Engineer: The target is small ribosomal subunit protein bS6 from an unclassified Candidatus Omnitrophota bacterium: MKTENYEAMFIIKPDLEAGEKKKAIDLISDAITKDGGSIKDSAEWGKHRLAYKIKRFNDGLYILTHFNMPKDKVDKIKKIYNLNENILKTLIIIDENVTPSPQKTI

The starting design is a 91-residue minibinder: SKELEALKKELLKLHREFVKAIKEYAKKNDDKDAEKAAKIRRAGMISEDDEDEDESEEEKIKRLKKFIKYLKKQLEALEKGEKPIDYEELQ

A model of the two together, with the target as the first chain:
Amino acid sequence: MKTENYEAMFIIKPDLEAGEKKKAIDLISDAITKDGGSIKDSAEWGKHRLAYKIKRFNDGLYILTHFNMPKDKVDKIKKIYNLNENILKTLIIIDENVTPSPQKTI
Amino acid sequence: SKELEALKKELLKLHREFVKAIKEYAKKNDDKDAEKAAKIRRAGMISEDDEDEDESEEEKIKRLKKFIKYLKKQLEALEKGEKPIDYEELQ
């Protein structure tokens, strides 16, 4: 199965308590690793305004993650993130910084 | 639905071009914050294929056209060697 390098921005609710925040961050990484992916790095980029309101929030907590994963598993983790109430938005794209890819973006 | 998918494709293409352009700008100007701001703005503007229950297809198309217009202005500014616009100007 072919793997690919991804860059993902996760936007979670900005007002989560520390325990809920940790759970959301752990879910992000666990969904990737459970299906054969590996995380290269993950960093909080802080609270920033949204371009449009999502679930009544004007802000979100932005988390940038770089990971490698089998291509056919990306849709599965997208569904997992969409079901989580505390994850406002997920954007996963092919990471052009690591390898020029002839493959289409997600 | 055809128009919506075409707009999503164009938006993703423009974001890729924008990320490339902003990296070159940031390298030339030693401005690492410009690349970070561009990625933050990209994530906040791109609509996934998830449906927003309160937003009609016509409203979604209008929003995507606004984002596309914004990105084209950003690319034009970068072509002139100007600093990209802050994402807060979209409100």

How does it sit on the target?

Analyst: The prediction finds no reliable placement for it. Every structure and outcome we discuss is computed, and none comes from an experiment.

Engineer: What do A43W and M45K do together in the binder's second helix?

Analyst: They make a poorer predicted binder. One adds a bulky ring and the other a positive charge, but the placement stays uncertain and their effects cannot be separated.

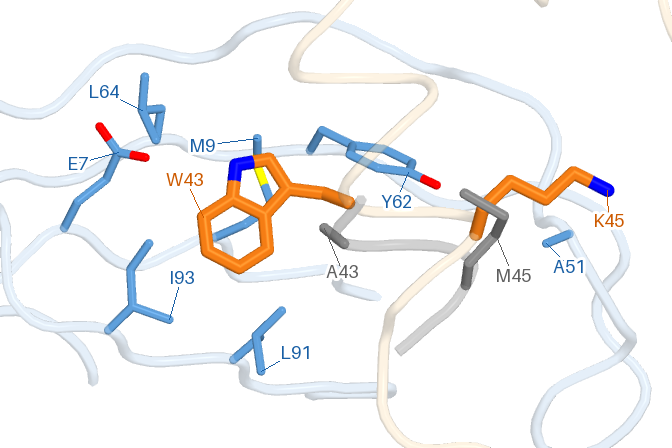
A43W and M45K near target M9, A51 and Y62, with old side chains gray, new ones orange and target residues blue. Here and below, any dashes link polar atoms that lie close in one sampled model; the text follows the consensus of the predictions, so the two can differ.

Engineer: What about E48Y, in the loop after that helix?

Analyst: Predicted affinity is lower. An aromatic ring replaces an acid, but neither version docks convincingly, so contacts offer no explanation.

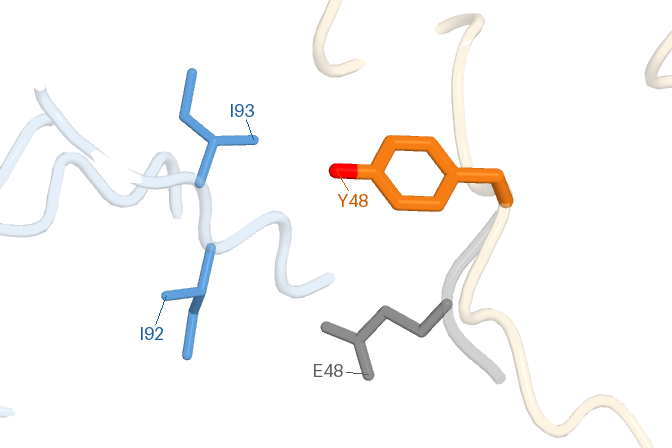
E48Y near target I92 and I93, with the old binder overlaid on the new pose.

Engineer: And Y87N, in the binder's tail loop?

Analyst: The calculation is essentially indifferent. The smaller asparagine finds no lasting partner on the target.

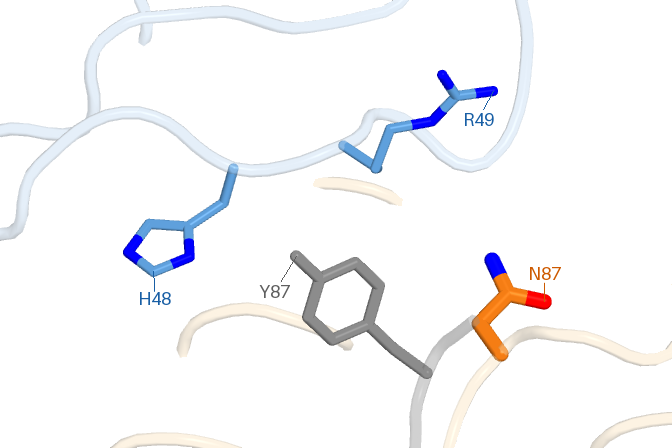
Y87N near target H48 and R49.

Engineer: Does L12M in the first helix matter?

Analyst: Predicted affinity is about the same. One hydrophobic side chain replaces another, and the methionine makes no persistent target contact.

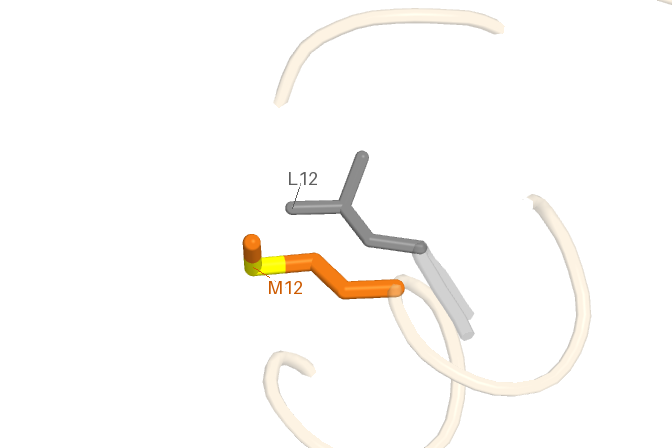
L12M, with the old binder overlaid on the new pose and no target residue close enough to draw.

Engineer: How about K36L in the second helix, paired with E48V?

Analyst: The pair is disfavored by the calculation. Both exchange a charge for a hydrophobic group, and the binder remains unsettled. Neither can be blamed individually.

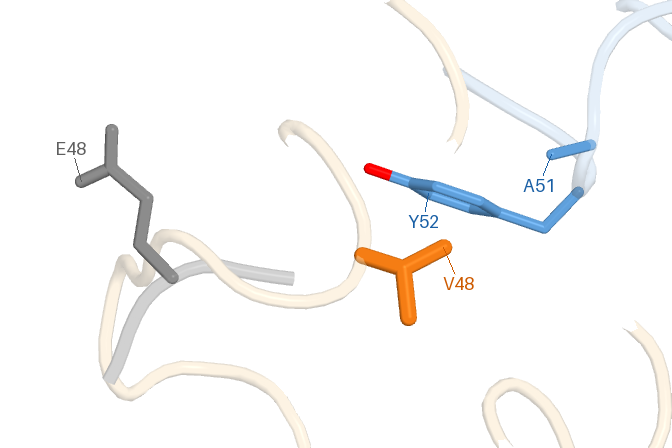
E48V near target A51 and Y52, with the old binder overlaid on the new pose.

Engineer: What happens with R42K, also in the second helix?

Analyst: It is expected to reduce affinity. Lysine keeps the charge but lacks arginine's flat, hydrogen-bonding guanidinium group. Without a dependable pose, I cannot tie that to a contact.

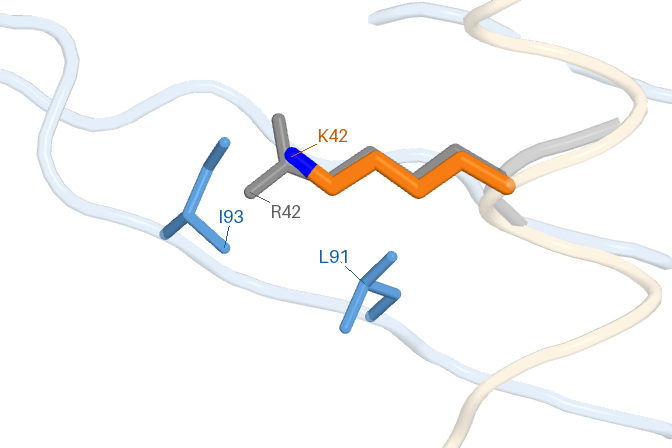
R42K near target L91 and I93.

Engineer: And Y87W?

Analyst: It is a comparable predicted binder. The tryptophan lies against target R49, L50 and A51 and hydrogen-bonds to the L50 backbone. Those contacts bring no clear advantage, so the starting sequence remains the working design.

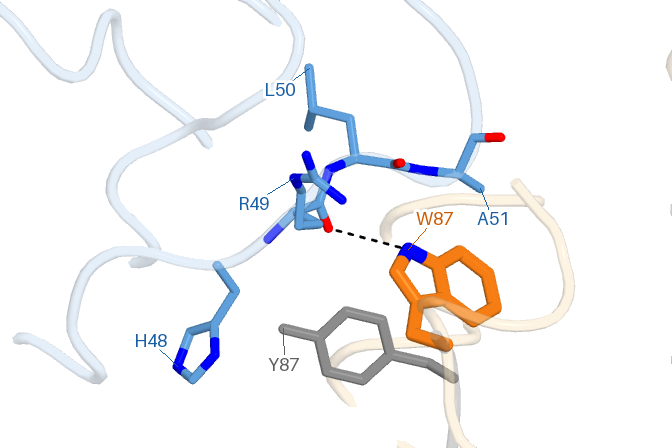
Y87W beside target H48, R49, L50 and A51.

Engineer: What does A43L do on its own?

Analyst: Predicted affinity falls. The placement is still unresolved, though this candidate shows that enlarging residue 43 can cost something without any second mutation.

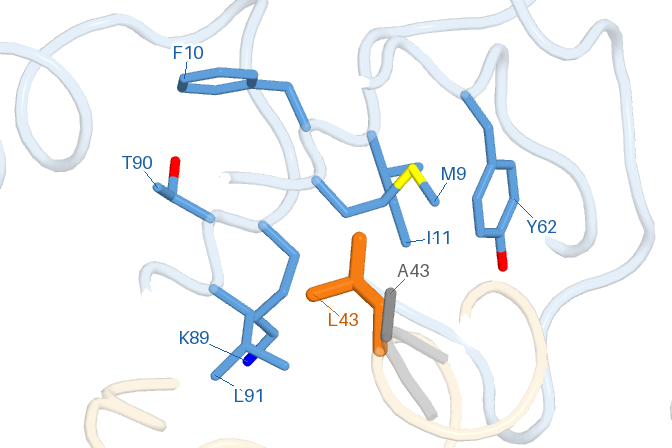
A43L near target M9, I11, Y62 and L91.

Engineer: What about L12R with E48D?

Analyst: This is a better predicted binder, and it becomes the working design. Where the placement was uncertain, binder D48 now rests against target K78 and forms a salt bridge with it. It also hydrogen-bonds to the backbone of target I92 and pairs backbone to backbone with target T90. The shorter acid may fit well beside that strand. Binder R12 has no stable target contact, but the mutations come together, so neither gets sole credit.

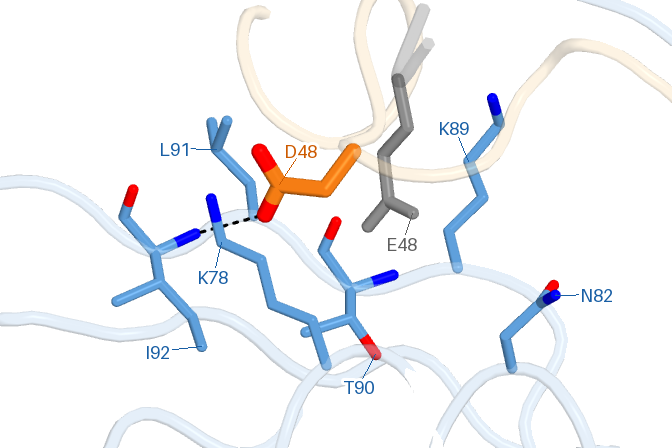
E48D beside target K78, T90 and I92.

Engineer: Next is H15M, in the first helix.

Analyst: Predicted affinity is much higher, and the mutation is carried forward. Neither side chain keeps contact with the target, and binder Y87 even loses its packing against target L50, so contacts do not explain the gain. Methionine might improve the binder's internal packing.

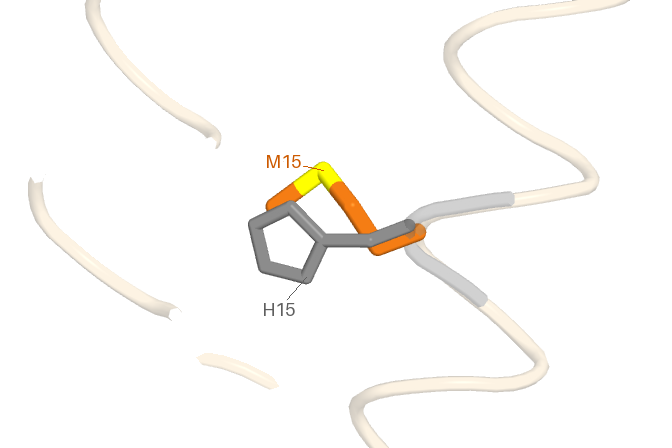
H15M, with no target residue close enough to draw.

Engineer: How does A43F fare on this working design?

Analyst: It is a far poorer predicted binder. Binder A43 sits against target M9, and with phenylalanine the defined pose disappears. I infer that there is room for a methyl group but not a ring.

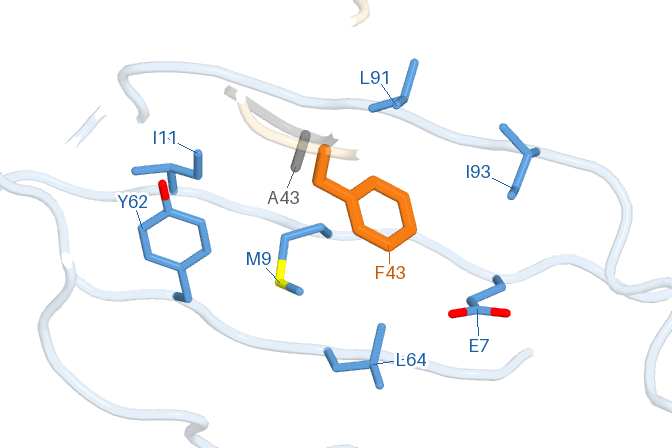
A43F near target M9, I11, Y62 and L91.

Engineer: And D49Q, in the loop after the second helix?

Analyst: Predicted affinity hardly moves. Glutamine keeps aspartate's contact with target N82 and adds hydrogen bonding to target T90, including its backbone. That may only offset the bonds to water it gives up. The working design keeps D49.

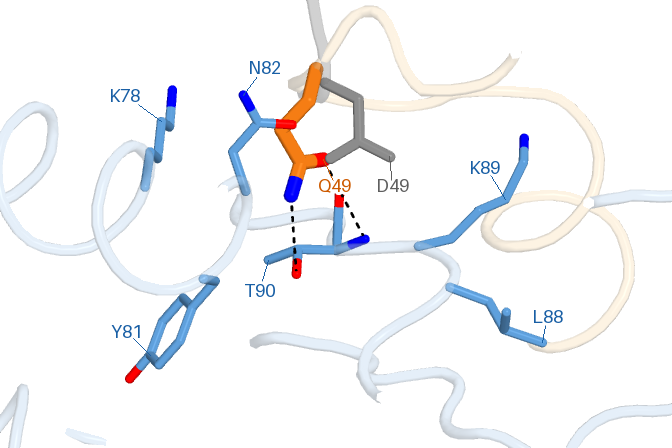
D49Q near target N82, K89 and T90.

Engineer: What does S47G do in the same loop?

Analyst: It is expected to enhance affinity, and it joins the working design. Serine leans on target K89, whereas glycine hydrogen-bonds to it through the binder's backbone. Binder I46 gains packing against target L91, while binder D48 loses its packing with target K78 and L91 and its bond to the I92 backbone. Glycine's conformational freedom may let the loop settle more comfortably.

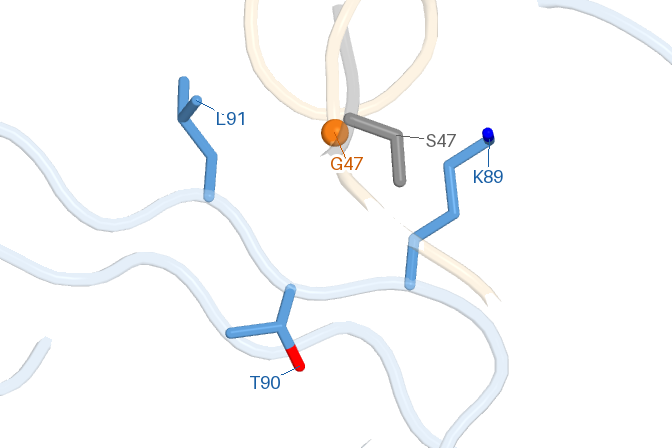
S47G beside target K89, T90 and L91.

Engineer: What about V19M, in the first helix?

Analyst: The calculation favors it, so it is kept. Neither residue engages the target consistently, leaving the gain unexplained by contacts. Methionine is more at home in a helix than valine, which could help the fold.

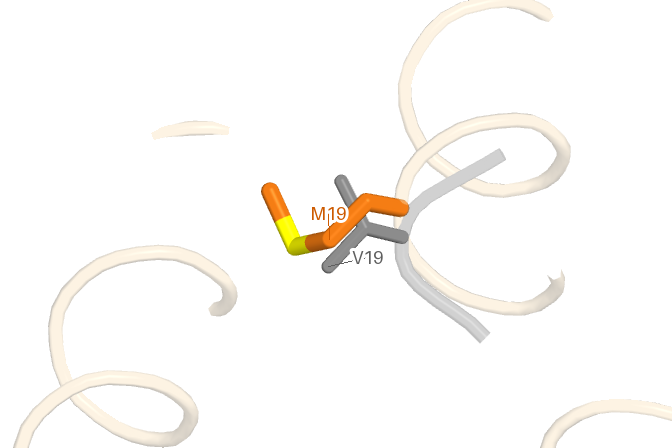
V19M, with no target residue close enough to draw.

Engineer: And R42Y?

Analyst: Predicted affinity drops sharply. Binder R42 forms a salt bridge with target E7 and lies against target L91. Tyrosine loses the bridge and only grazes L91, and binder F67 comes away from target A51. Since lysine is also disfavored on the starting design, arginine's shape probably matters along with its charge.

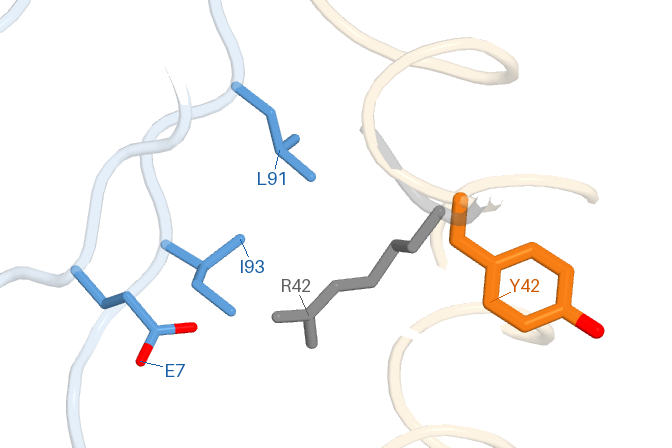
R42Y near target E7, L91 and I93.

Engineer: What about its neighbor, with R41N?

Analyst: The candidate is a similar predicted binder. Binder R41 hydrogen-bonds to the backbone of target R49, while the shorter asparagine holds no contact. That bond appears dispensable, although R41 stays.

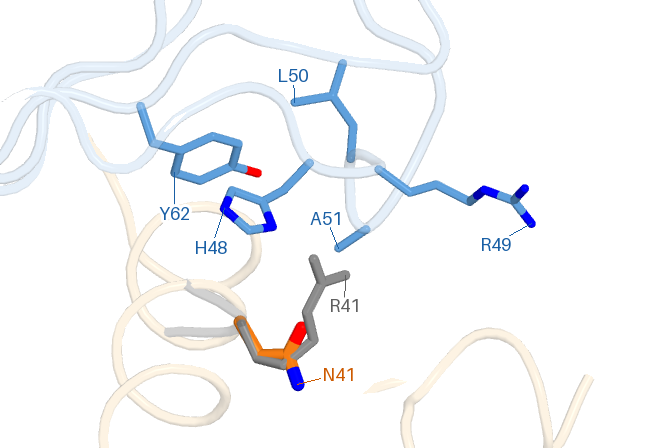
R41N near target H48, R49 and L50.

Engineer: Does M45I change anything?

Analyst: The calculation shows no real preference. Both hydrophobic side chains only brush target A51, so there seems little to gain or lose. M45 remains.

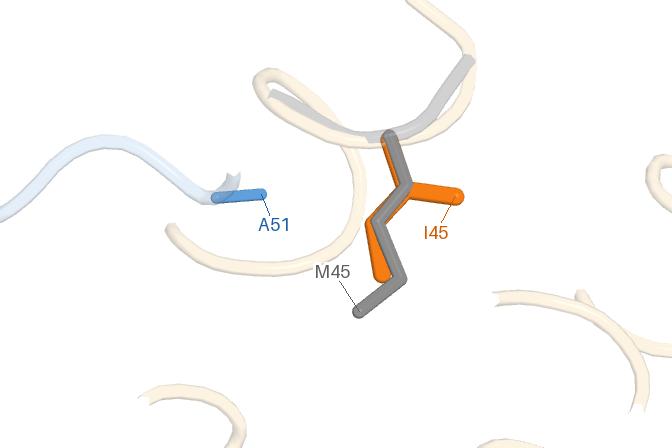
M45I near target A51.

Engineer: And A43R?

Analyst: It is strongly disfavored by the calculation. Alanine's fit against target M9 gives way to an uncertain placement. Arginine would push a long, charged group toward a hydrophobic surface, and size is the likely problem shared by every replacement tried here.

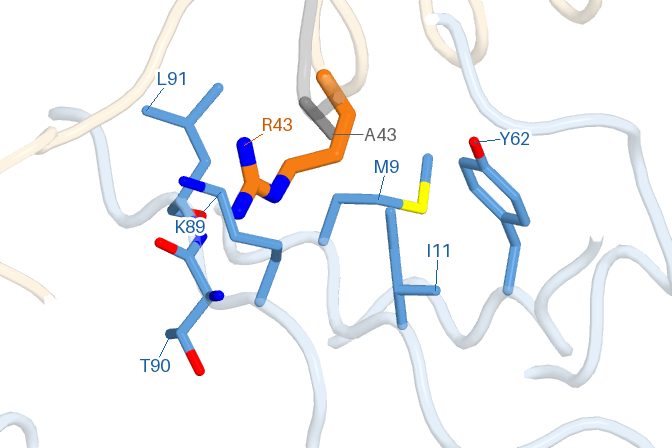
A43R near target M9, I11, Y62 and L91.

Engineer: What happens with D49Y?

Analyst: Predicted affinity is roughly unchanged. Binder D49 now hydrogen-bonds to target Y52 and forms a salt bridge with target K89, whereas tyrosine simply rests against K89. Binder D50 loses its bridge to target K55, but binder E88 gains one to target R49, and the backbone of binder G44 bonds to target K89. The exchanges seem to cancel, and D49 stays.

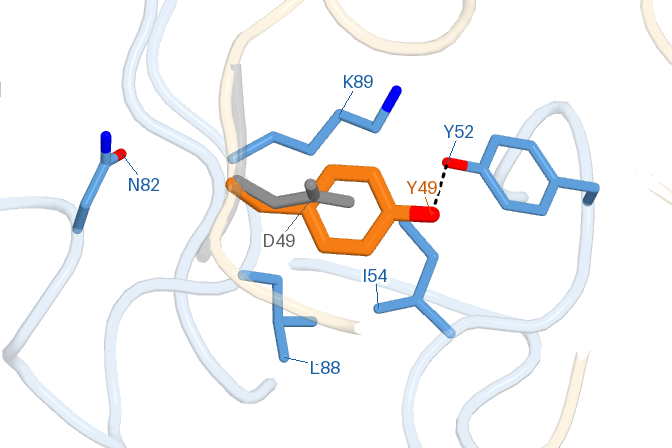
D49Y near target Y52, I54 and K89.

Engineer: Which design comes out best overall?

Analyst: The one carrying L12R, H15M, V19M, S47G and E48D. It is a far better predicted binder than the start, with a confidently modelled interface: SKELEALKKELRKLMREFMKAIKEYAKKNDDKDAEKAAKIRRAGMIGDDDEDEDESEEEKIKRLKKFIKYLKKQLEALEKGEKPIDYEELQ

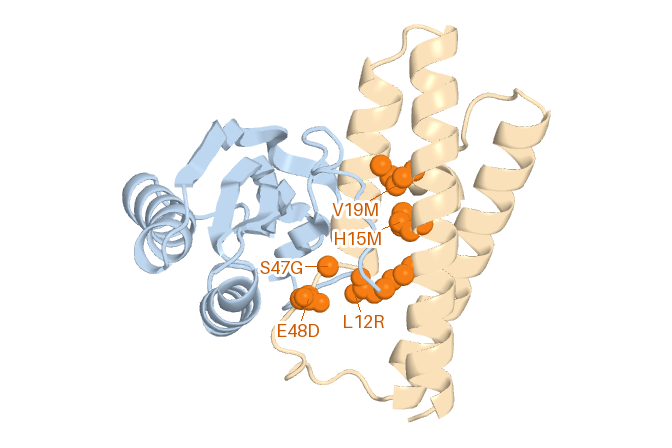
The final complex, with the target pale blue, the binder pale orange and side chains that differ from the start as orange spheres.

Engineer: So what does this target want from a binder?

Analyst: The predictions favor a helix laid across the target's strands. Binder K36, K39 and I40 cover target W45, with I40 also meeting H48 and Y62, and binder I46 adds hydrophobic packing against target L91. Binder K39 and R42 supply positive charge for target E7. The clearest preferences are arginine at binder position 42 and a small alanine at 43, against target M9.

In the following loop, they favor glycine at 47 and backbone hydrogen bonds to target K89 and T90. Aspartate at 48 fits, though it is only tested alongside L12R. Binder D49 and D50 pair with target K89 and K55. Further along, binder R63, F67, Y87 and E88 rest on target R49, A51 and Y52.

Binder positions 41, 45, 49 and 87 tolerate the single substitutions tried, and methionines at 15 and 19 are favored without any steady target contact. The predictions argue against tyrosine at 48, against replacing R42, and against anything bulky at 43.